# Antibody Fv against a Planctomycetaceae cyclic-phosphate processing Receiver domain-containing protein

Target sequence: MRIYVDDERRAPTGWQQVRRPQEAIEFLKIGAVRELSLGNDARGTGDEVLRWIQEAVSTCDFDPPVIVVHTVNPAARNRLTNGIRTIQLMTECCCGAD

Starting Fv, numbered sequentially along each chain: VH: QVQLKQSGPGLVAPSQSLSITCTVSGFDFTEYGFSWVRQPPGKGLEWLGVIPPLGLQFYNSALKSRLTISKDNSKSQVFLKMNSLQSEDTARYYCASIAEYYNIMEYWGQGTSVTVSA VL: DVLMTQSPLSLPVSLGDQASISCRSSQSLVGKNGNKYLEWYLQKPGQSPKLLIYKGSNRASGVPNRFSGSGSGTDFTLKISRVEAEDLGVYYCFQTAESPETFGGGTKLEIK

Here is the predicted structure of the unmutated complex.
């Protein structure tokens, strides 16, 4: 499943629209999420989803999706991109023995 | 004890709609997700879709245009609706509860036999 | 969609025999942290499917230890060390790595 997290923009064809971070987290828990595209809003919805993923990966029991950013806002893009890199590095630590 | 009880069997005319109710007991309904699966006579299983606890559904894309999954937390019920039925939709329809991670269908209803005929 | 291919389609056995059922997927079912998105279900005659194995090798609650799941990548196996009468029915593998989630075609375990 491909999840497009955005409160306003319409998801591309083949992507599931998700407007609330808790809804995205529910699909992530189910485990069928292969790709995640993060937008930005004033509420920090993308940041909340990334924070949850970071905590889930820290247990080494969660497989993060491929995470991309579709916002063009420079500060939000940099923040979300840094969070994605942190998740990648944490995942590599788990898989160092895998 | 966990139970998923499905509504009784249905005869459905071609081009009509199917509605099935799955009534759940034995756990906190609001904390679980549910999937629907169907099985044509003498054939294998087909996954139809899922409704997580907060109610934002995800459907098998092949059926998405005809399919609605919904729930009523106050009644501990999950619903399947399918429109524009054809003979190929003749099947036994199952609801199943989802464990928290990995879309694991832990508990299943008894199934509802649906026949599409004139 | 991920294609799931089971073999054999029919597996005749005598009670007490070992049985082995294969499931192959058109793409890897293994996540970045090594989780295996492959489940096994048994459907006994006239009954609903029942979960046997999740995450490739974990037995569901109440499932006897004569059932074991193994495999990785695209190739998975369910083994029954000593077949009992209550084990007869159709076995389905199920992938949850990619939506739509898909079942294999089934393997019927039956008495010779």
């Amino acid at each position: 499943m491909r999840i497009y997290v955005d409160d306003e923009r319409r998801a591309p064809t083949g992507w599931q629209q998700v407007r609330r971070p808790q809804e995205a987290i529910e699909f992530l828990k189910i485990g069928a999420v292969r790709e995640l595209s993060l937008g930005n809003d004033a509420r920090g919805t993308g940041d909340e989803v990334l924070r949850w993923i970071q905590e889930a990966v820290s247990t080494c029991d969660f497989d993060p999706p491929v995470i991309v950013v579709h916002t063009v806002n420079p500060a939000a893009r940099n923040r979300l991109t840094n969070g994605i890199r942190t998740i990648q590095l944490m995942t590599e630590c788990c898989c160092g023995a895998d | 004890q966990v139970q998923l009880k499905q509504s009784g069997p249905g005869l459905v005319a071609p081009s009509q709609s199917l509605s099935i109710t799955c009534t759940v007991s034995g756990f906190d309904f609001t904390e679980y997700g549910f999937s629907w699966v169907r099985q044509p006579p003498g054939k294998g299983l087909e996954w139809l879709g899922v409704i997580p606890p907060l109610g934002l559904q995800f459907y098998n894309s092949a059926l998405k245009s005809r399919l609605t999954i919904s729930k009523d937390n106050s009644k501990s019920q999950v619903f399947l609706k399918m429109n524009s039925l054809q003979s190929e939709d003749t099947a036994r329809y199952y609801c199943a509860s989802i464990a928290e991670y990995y879309n694991i269908m832990e508990y299943w209803g008894q199934g509802t036999s649906v026949t599409v005929s004139a | 969609d991920v294609l799931m291919t089971q073999s054999p389609l029919s597996l005749p056995v005598s009670l007490g025999d070992q049985a082995s059922i294969s499931c192959r997927s058109s793409q890897s079912l293994v996540g970045k942290n090594g989780n295996k998105y492959l489940e096994w279900y048994l459907q006994k005659p006239g009954q609903s499917p029942k979960l046997l194995i999740y995450k490739g090798s974990n037995r569901a609650s109440g499932v006897p230890n004569r059932f074991s799941g193994s495999g990785s990548g695209t190739d998975f196996t369910l083994k029954i060390s000593r077949v009992e009468a209550e084990d007869l029915g159709v076995y389905y593998c199920f992938q949850t790595a990619e939506s739509p989630e898909t079942f294999g075609g089934g393997t019927k375990l039956e008495i010779k």

All structures and effects described here come from computation, and none from experiment.

## CDR-H2 and CDR-L1

The first mutant carries the swap H:P52→A (H: and L: mark the antibody's heavy and light chains, and target residues have no prefix). By the model's reckoning, it is a far stronger binder than the starting Fv.

In CDR-H2, the proline rests against E26, F27 and I30 on a target helix. Alanine keeps only E26, but the pose shifts: H:P53 now meets I30, while H:Y101 gains a backbone-to-backbone hydrogen bond with K29 and a contact with A56. CDR-H2 gives up contacts with Q16, V18 and E23. The smaller residue probably lets the heavy chain settle better against the helix. This mutant becomes the template, the best design so far, on which new swaps are made and judged.

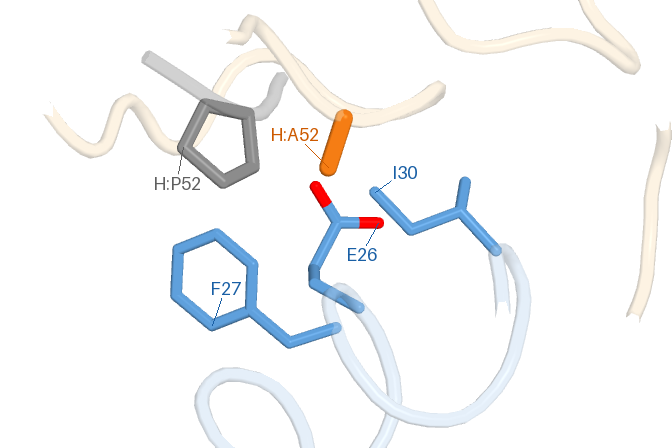
H:P52→A beside target E26, F27 and I30, with the old side chain gray, the new one orange and the target residues blue. In every panel, a dashed line is a polar contact in that particular model; some don't hold up in repeat predictions, and the text doesn't count them.

The predicted outcome of L:K32→R is a much less stable complex. In CDR-L1, the lysine only grazes E35 and V66. The arginine hydrogen-bonds to the backbone of P65 and, through its own backbone, to D63. These added bonds do not explain the loss, and the template keeps its lysine.

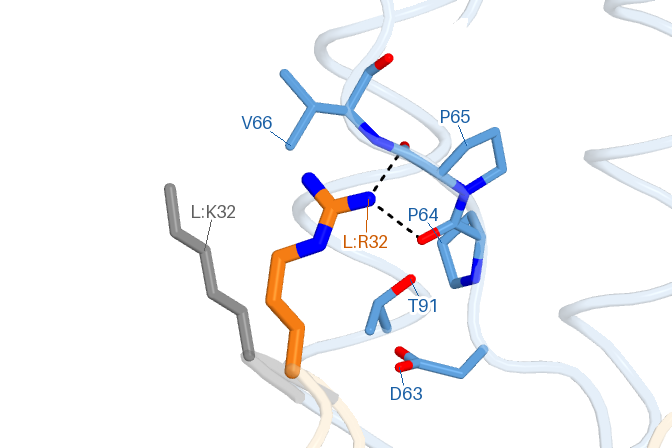
L:K32→R near target D63, P64, P65, V66 and T91, with the old binder laid onto the new pose.

## CDR-H3

H:Y101→Q reads as a large loss for predicted binding. The tyrosine lies against W52, A56, D61 and F62, where a target helix runs into a loop. Glutamine preserves the backbone bond with K29 but reaches only F62. A narrow polar side chain seems unable to replace a broad ring on this partly aromatic patch. The swap is dropped.

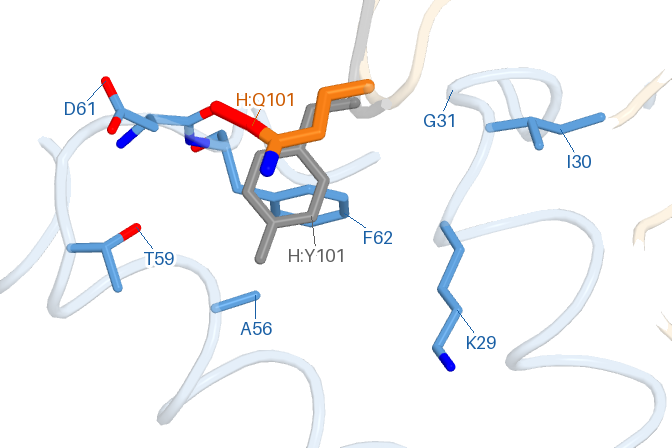
H:Y101→Q with target K29, A56, D61 and F62 among the surrounding residues.

According to the structural model, H:Y102→K increases binding to the target. The tyrosine's hydrogen bond to D61 disappears, and the lysine merely brushes I30 and G31, so direct contacts do not account for the gain. One possibility is that a positive charge suits the acidic loop carrying D61 and D63. H:K102 joins H:A52 in the template.

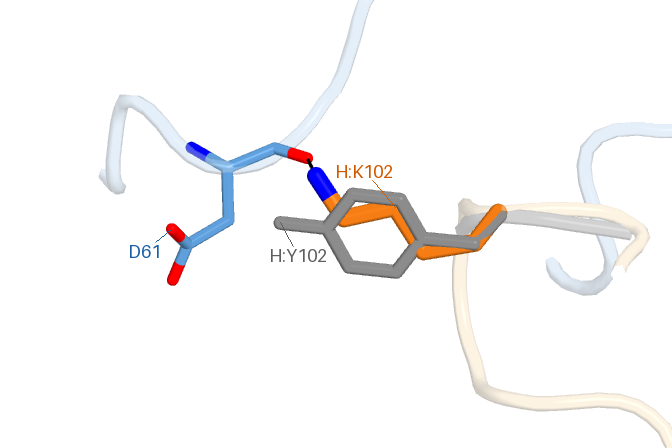
H:Y102→K beside target D61.

## Aromatic side chains of CDR-H2 and CDR-H3

The model rates the H:F58→N mutant about as good a binder as the template. Phenylalanine touches M1 and F27, whereas asparagine keeps only M1, and H:L54 also loses Q22. The ring's contact with F27 apparently contributes little here. The template is unchanged.

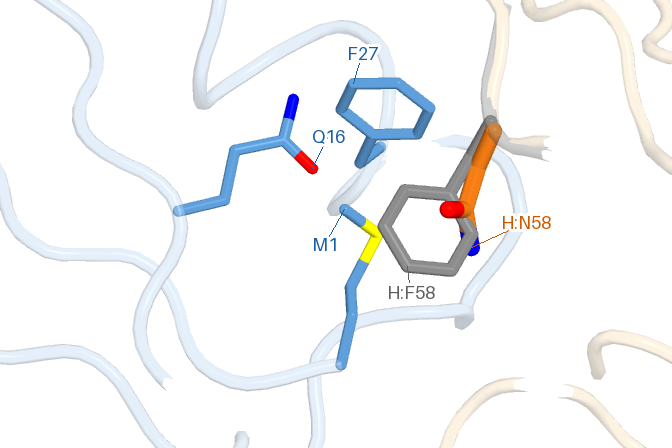
H:F58→N beside target M1, Q16 and F27.

For H:Y101→G, the computed outcome is a strongly destabilized complex. The backbone bond with K29 survives, but the packing against K29, W52, A56, D61 and F62 goes with the side chain, and the backbone of H:G55 loses its hydrogen bond to E26. As with glutamine, the bond to K29 appears insufficient without the ring. The tyrosine stays.

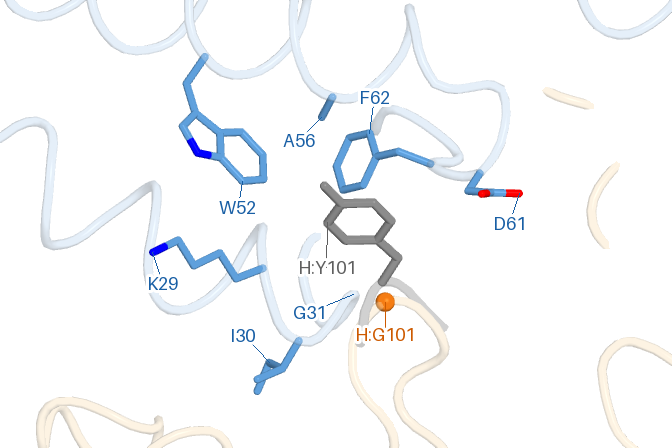
H:Y101→G with target residues including K29, W52, A56, D61 and F62.

## Heavy- and light-chain loops together

Taken together, H:L54→A/H:Q57→T/L:K32→R/L:S99→D amounts to a predicted gain for binding. H:A54 keeps the leucine's backbone bond and packing with E26 but lets go of Q22, and H:G55 loses its backbone bond to E26. H:T57, like the glutamine, hardly reaches F27. L:R32 retains the salt bridge to E35 and the contact with V66 that lysine makes in this template.

The clearest addition is in CDR-L3, where serine only skims M1 and aspartate sits against it and hydrogen-bonds to its backbone. That may help, but no single swap can be credited. All four enter the template, including the arginine that fared badly alone in an earlier background.

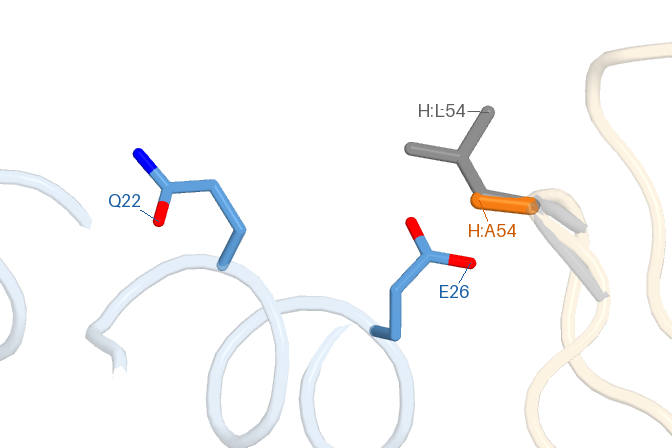
H:L54→A beside target Q22 and E26.

In the structural model, H:E100→D/H:N103→W/L:N33→S/L:K55→R sharply decreases binding. The heavy-chain contacts largely persist: H:D100 is as marginal to K29 as the glutamate, and H:W103 keeps the backbone bond with I30 and the packing on G31 and A32 while also leaning on I30. H:K102 gains a salt bridge to D61.

In the light chain, L:S33 loses the asparagine's hydrogen bond to the P64 backbone, and L:R55 loses the lysine's salt bridge to D63. Losing these polar links to the target loop is a plausible cause, though the tryptophan's bulk could also matter. None of the swaps is kept.

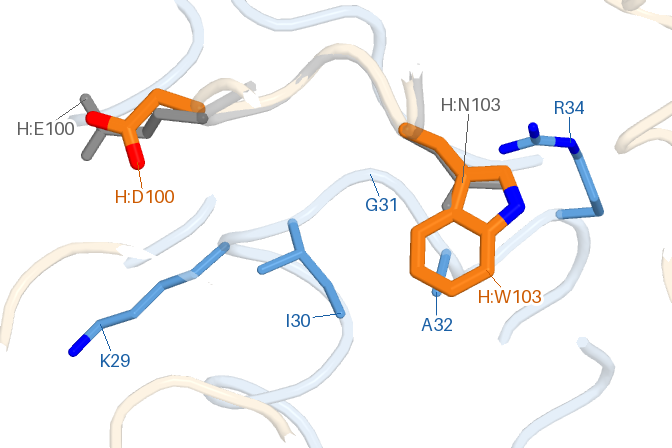
H:E100→D/H:N103→W near target K29, I30, G31, A32 and R34.

By the model's reckoning, H:P53→L/H:A54→N/H:Y101→T/L:R32→V gives a far weaker binder than the template. H:L53 loosens the proline's contact with I30, while H:N54 engages E26 as alanine does. H:T101 keeps the K29 backbone bond but packs only against F62, and L:V32 retains V66 without the salt bridge to E35. The pose shifts, separating H:L56 from E26 and H:F58 from F27. The single swaps at H:Y101 suggest that losing the ring could be enough, but the contributions cannot be separated. The template stands.

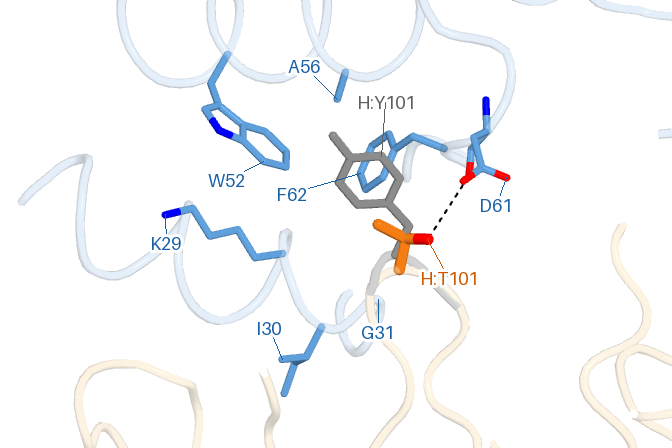
H:Y101→T with target residues including K29, W52, A56, D61 and F62.

## CDR-H3 and CDR-L3

Repeated on the current template, H:Y101→G is predicted to destabilize the complex severely. Glycine again keeps the K29 backbone bond and forfeits all of the ring's packing, and this time L:D99 also stops resting against M1. The dependence on the tyrosine holds in both backgrounds, and the swap is discarded.

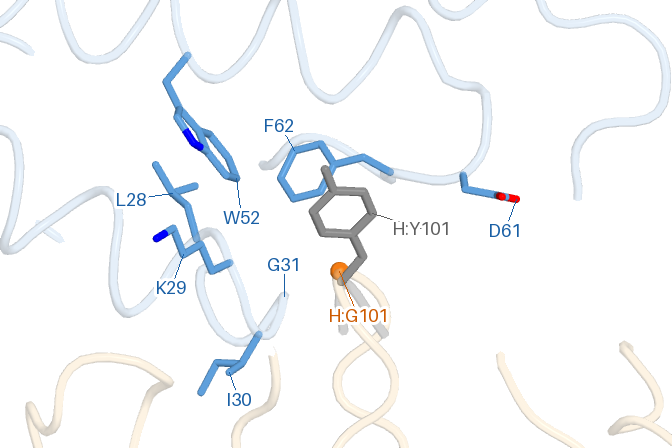
H:Y101→G with target residues including L28, K29, W52, D61 and F62.

L:A97→L is essentially a non-event for modelled binding. Alanine scarcely reaches R34, whereas leucine lies against it, but L:N33 loses its hydrogen bond to the P64 backbone. The two changes may offset each other, or hydrophobic contact with this charged loop residue may be worth little. Alanine remains.

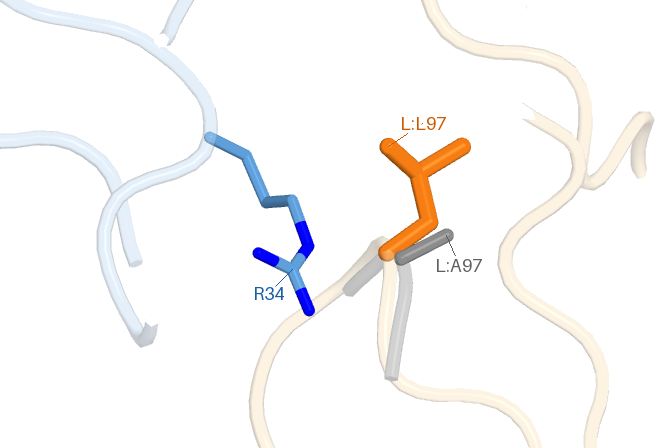
L:A97→L beside target R34.

## CDR-H2 at the helix and CDR-L1 at the strands

According to the structural model, H:A52→L greatly decreases binding. Leucine keeps alanine's contacts with E26 and F27 and adds I30, but H:P53 loses I30 and H:F58 loses F27. Proline touches the same target residues as leucine and also does much worse than alanine. The likely lesson is that a larger residue here makes its own contacts at its neighbours' expense. The template keeps H:A52.

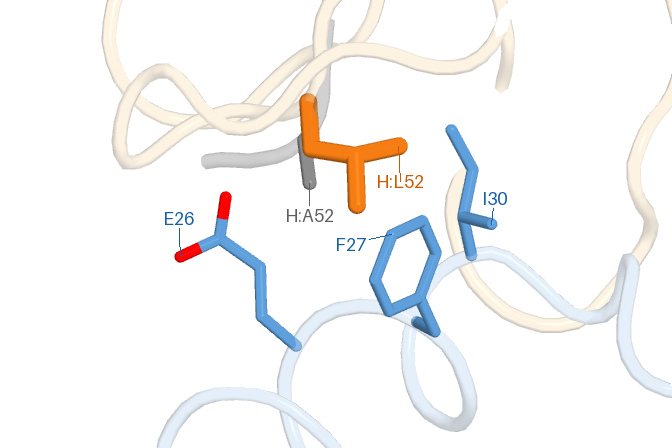
H:A52→L beside target E26, F27 and I30.

The model makes the reversion L:R32→K about as good a binder as the template. Both basic side chains pair with E35 and lie against V66, and with lysine L:N35 gains a hydrogen bond to D63. Arginine is therefore unlikely to be the source of the gain in the combined mutant that introduced it, and its earlier penalty seems to depend on the background. L:R32 stays.

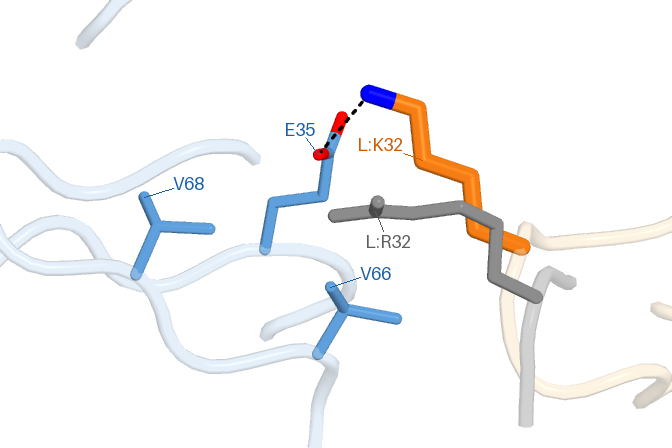
L:R32→K near target E35, V66 and V68.

## CDR-H1 and CDR-L1

The computed outcome of H:Y32→T is a complex of roughly unchanged stability. Neither residue makes a steady target contact from this CDR-H1 position. The adjacent H:E31 gains a salt bridge to K29 without evident benefit, and the swap is not adopted.

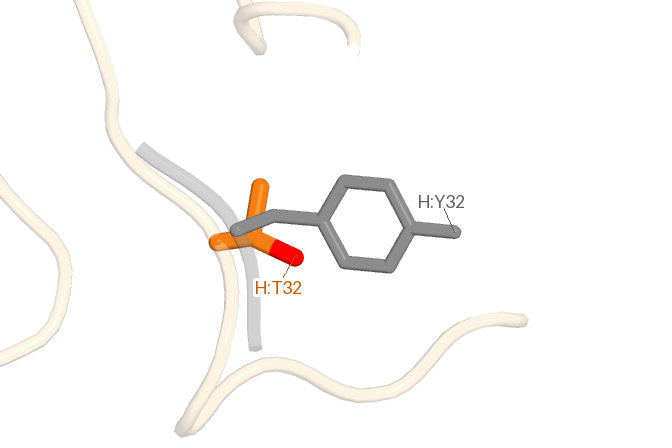
H:Y32→T, with no target residue close enough to be drawn.

L:Y37→W counts as neither a clear gain nor a clear loss for predicted binding. Both rings lie against R34. Aromatic faces are common partners for arginine, and the larger one seems to offer nothing extra. The template retains tyrosine.

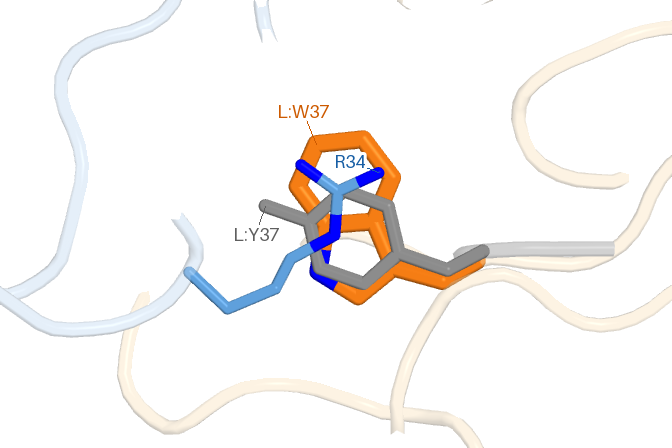
L:Y37→W beside target R34.

In the structural model, H:G33→A leaves binding about where it is. Glycine is only just in reach of I30, while alanine packs against it, as H:V50, H:A52 and H:N103 now do. In exchange, H:A52 loses F27, H:P53 loses I30, and L:N33 loses its bond to the P64 backbone. The methyl group appears to redistribute contacts for no net return, so glycine stays.

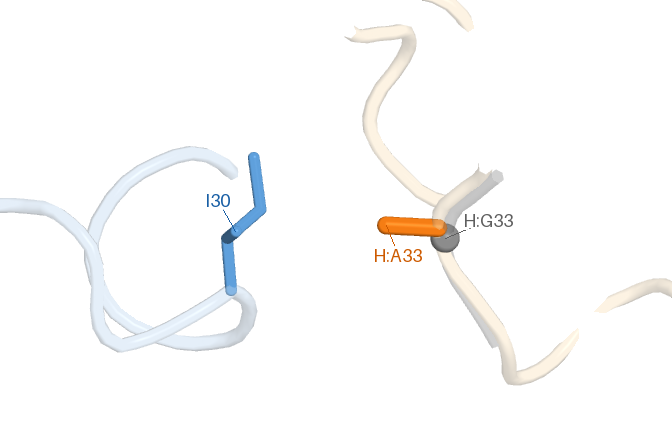
H:G33→A beside target I30.

By the model's reckoning, the H:G33→L mutant is a weaker binder than the template. Leucine reaches both K29 and I30. H:V50 gains I30, H:P53 moves from I30 to K29, and the H:G55 backbone bonds to E26, but H:A52 loses F27 and H:I98 loses I30. The site seems to have room for a methyl group, whereas a branched side chain disturbs the fit around the helix. The swap is dropped.

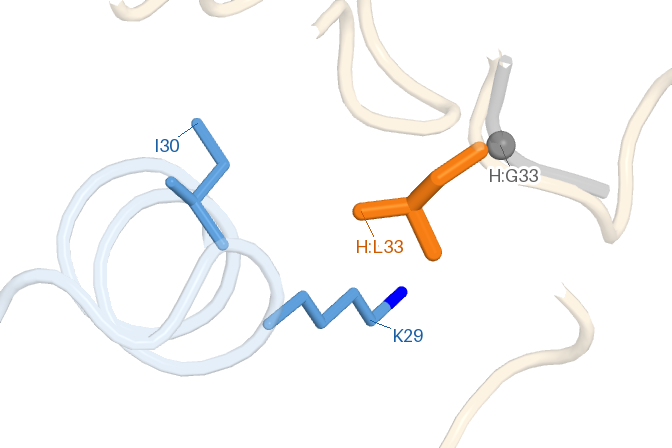
H:G33→L beside target K29 and I30, with the old binder laid onto the new pose.

## The whole interface

The best design overall carries H:P52→A/H:L54→A/H:Q57→T/H:Y102→K/L:K32→R/L:S99→D. It is predicted to bind far better than the starting Fv, and its interface is modelled with confidence.

Final Fv: VH: QVQLKQSGPGLVAPSQSLSITCTVSGFDFTEYGFSWVRQPPGKGLEWLGVIAPAGLTFYNSALKSRLTISKDNSKSQVFLKMNSLQSEDTARYYCASIAEYKNIMEYWGQGTSVTVSA VL: DVLMTQSPLSLPVSLGDQASISCRSSQSLVGRNGNKYLEWYLQKPGQSPKLLIYKGSNRASGVPNRFSGSGSGTDFTLKISRVEAEDLGVYYCFQTAEDPETFGGGTKLEIK

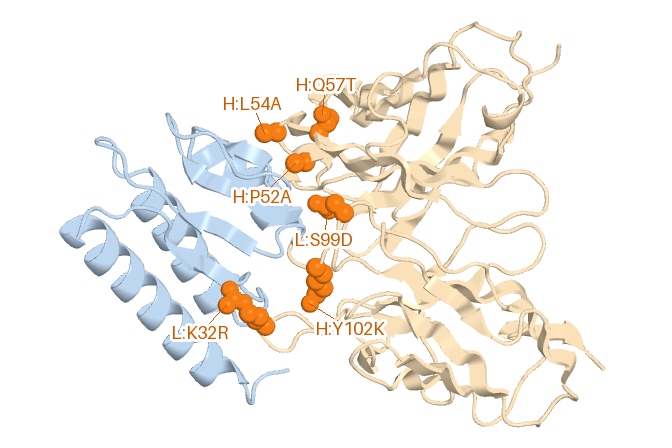
The whole final complex, with the target pale blue, the binder pale orange and the side chains that differ from the start as orange spheres.

The predictions favor a heavy chain that fits closely along the target helix from E23 to I30. In CDR-H3, H:Y101 and H:N103 bond backbone to backbone with K29 and I30, and the H:Y101 ring covers W52, A56, D61 and F62. That ring is the best-supported side-chain requirement. In CDR-H2, the small H:A52 is favored against E26 and F27, leaving H:P53 to meet I30 and H:L56 to lie along the helix. At H:102, lysine is preferred to tyrosine, for reasons the contacts leave open.

On the light chain, the favored design matches the target's charges: L:R32 pairs with E35, L:K55 with D63 and L:E98 with R2, while L:N33 and L:D99 hydrogen-bond to the backbone of P64 and M1. Lysine serves as well as arginine at L:32 in this background. The other links are not tested singly, so their individual worth is uncertain.

The predictions argue against trading H:Y101 for a smaller, nonaromatic residue, against leucine or proline at H:52, and against a side chain as bulky as leucine at H:33. Enlarging L:Y37 or L:A97 against R34 brings no clear computed benefit. What they favor is a broad ring on the patch around W52 and F62, small residues where the heavy chain presses on the helix, and complementary polar groups on the light chain.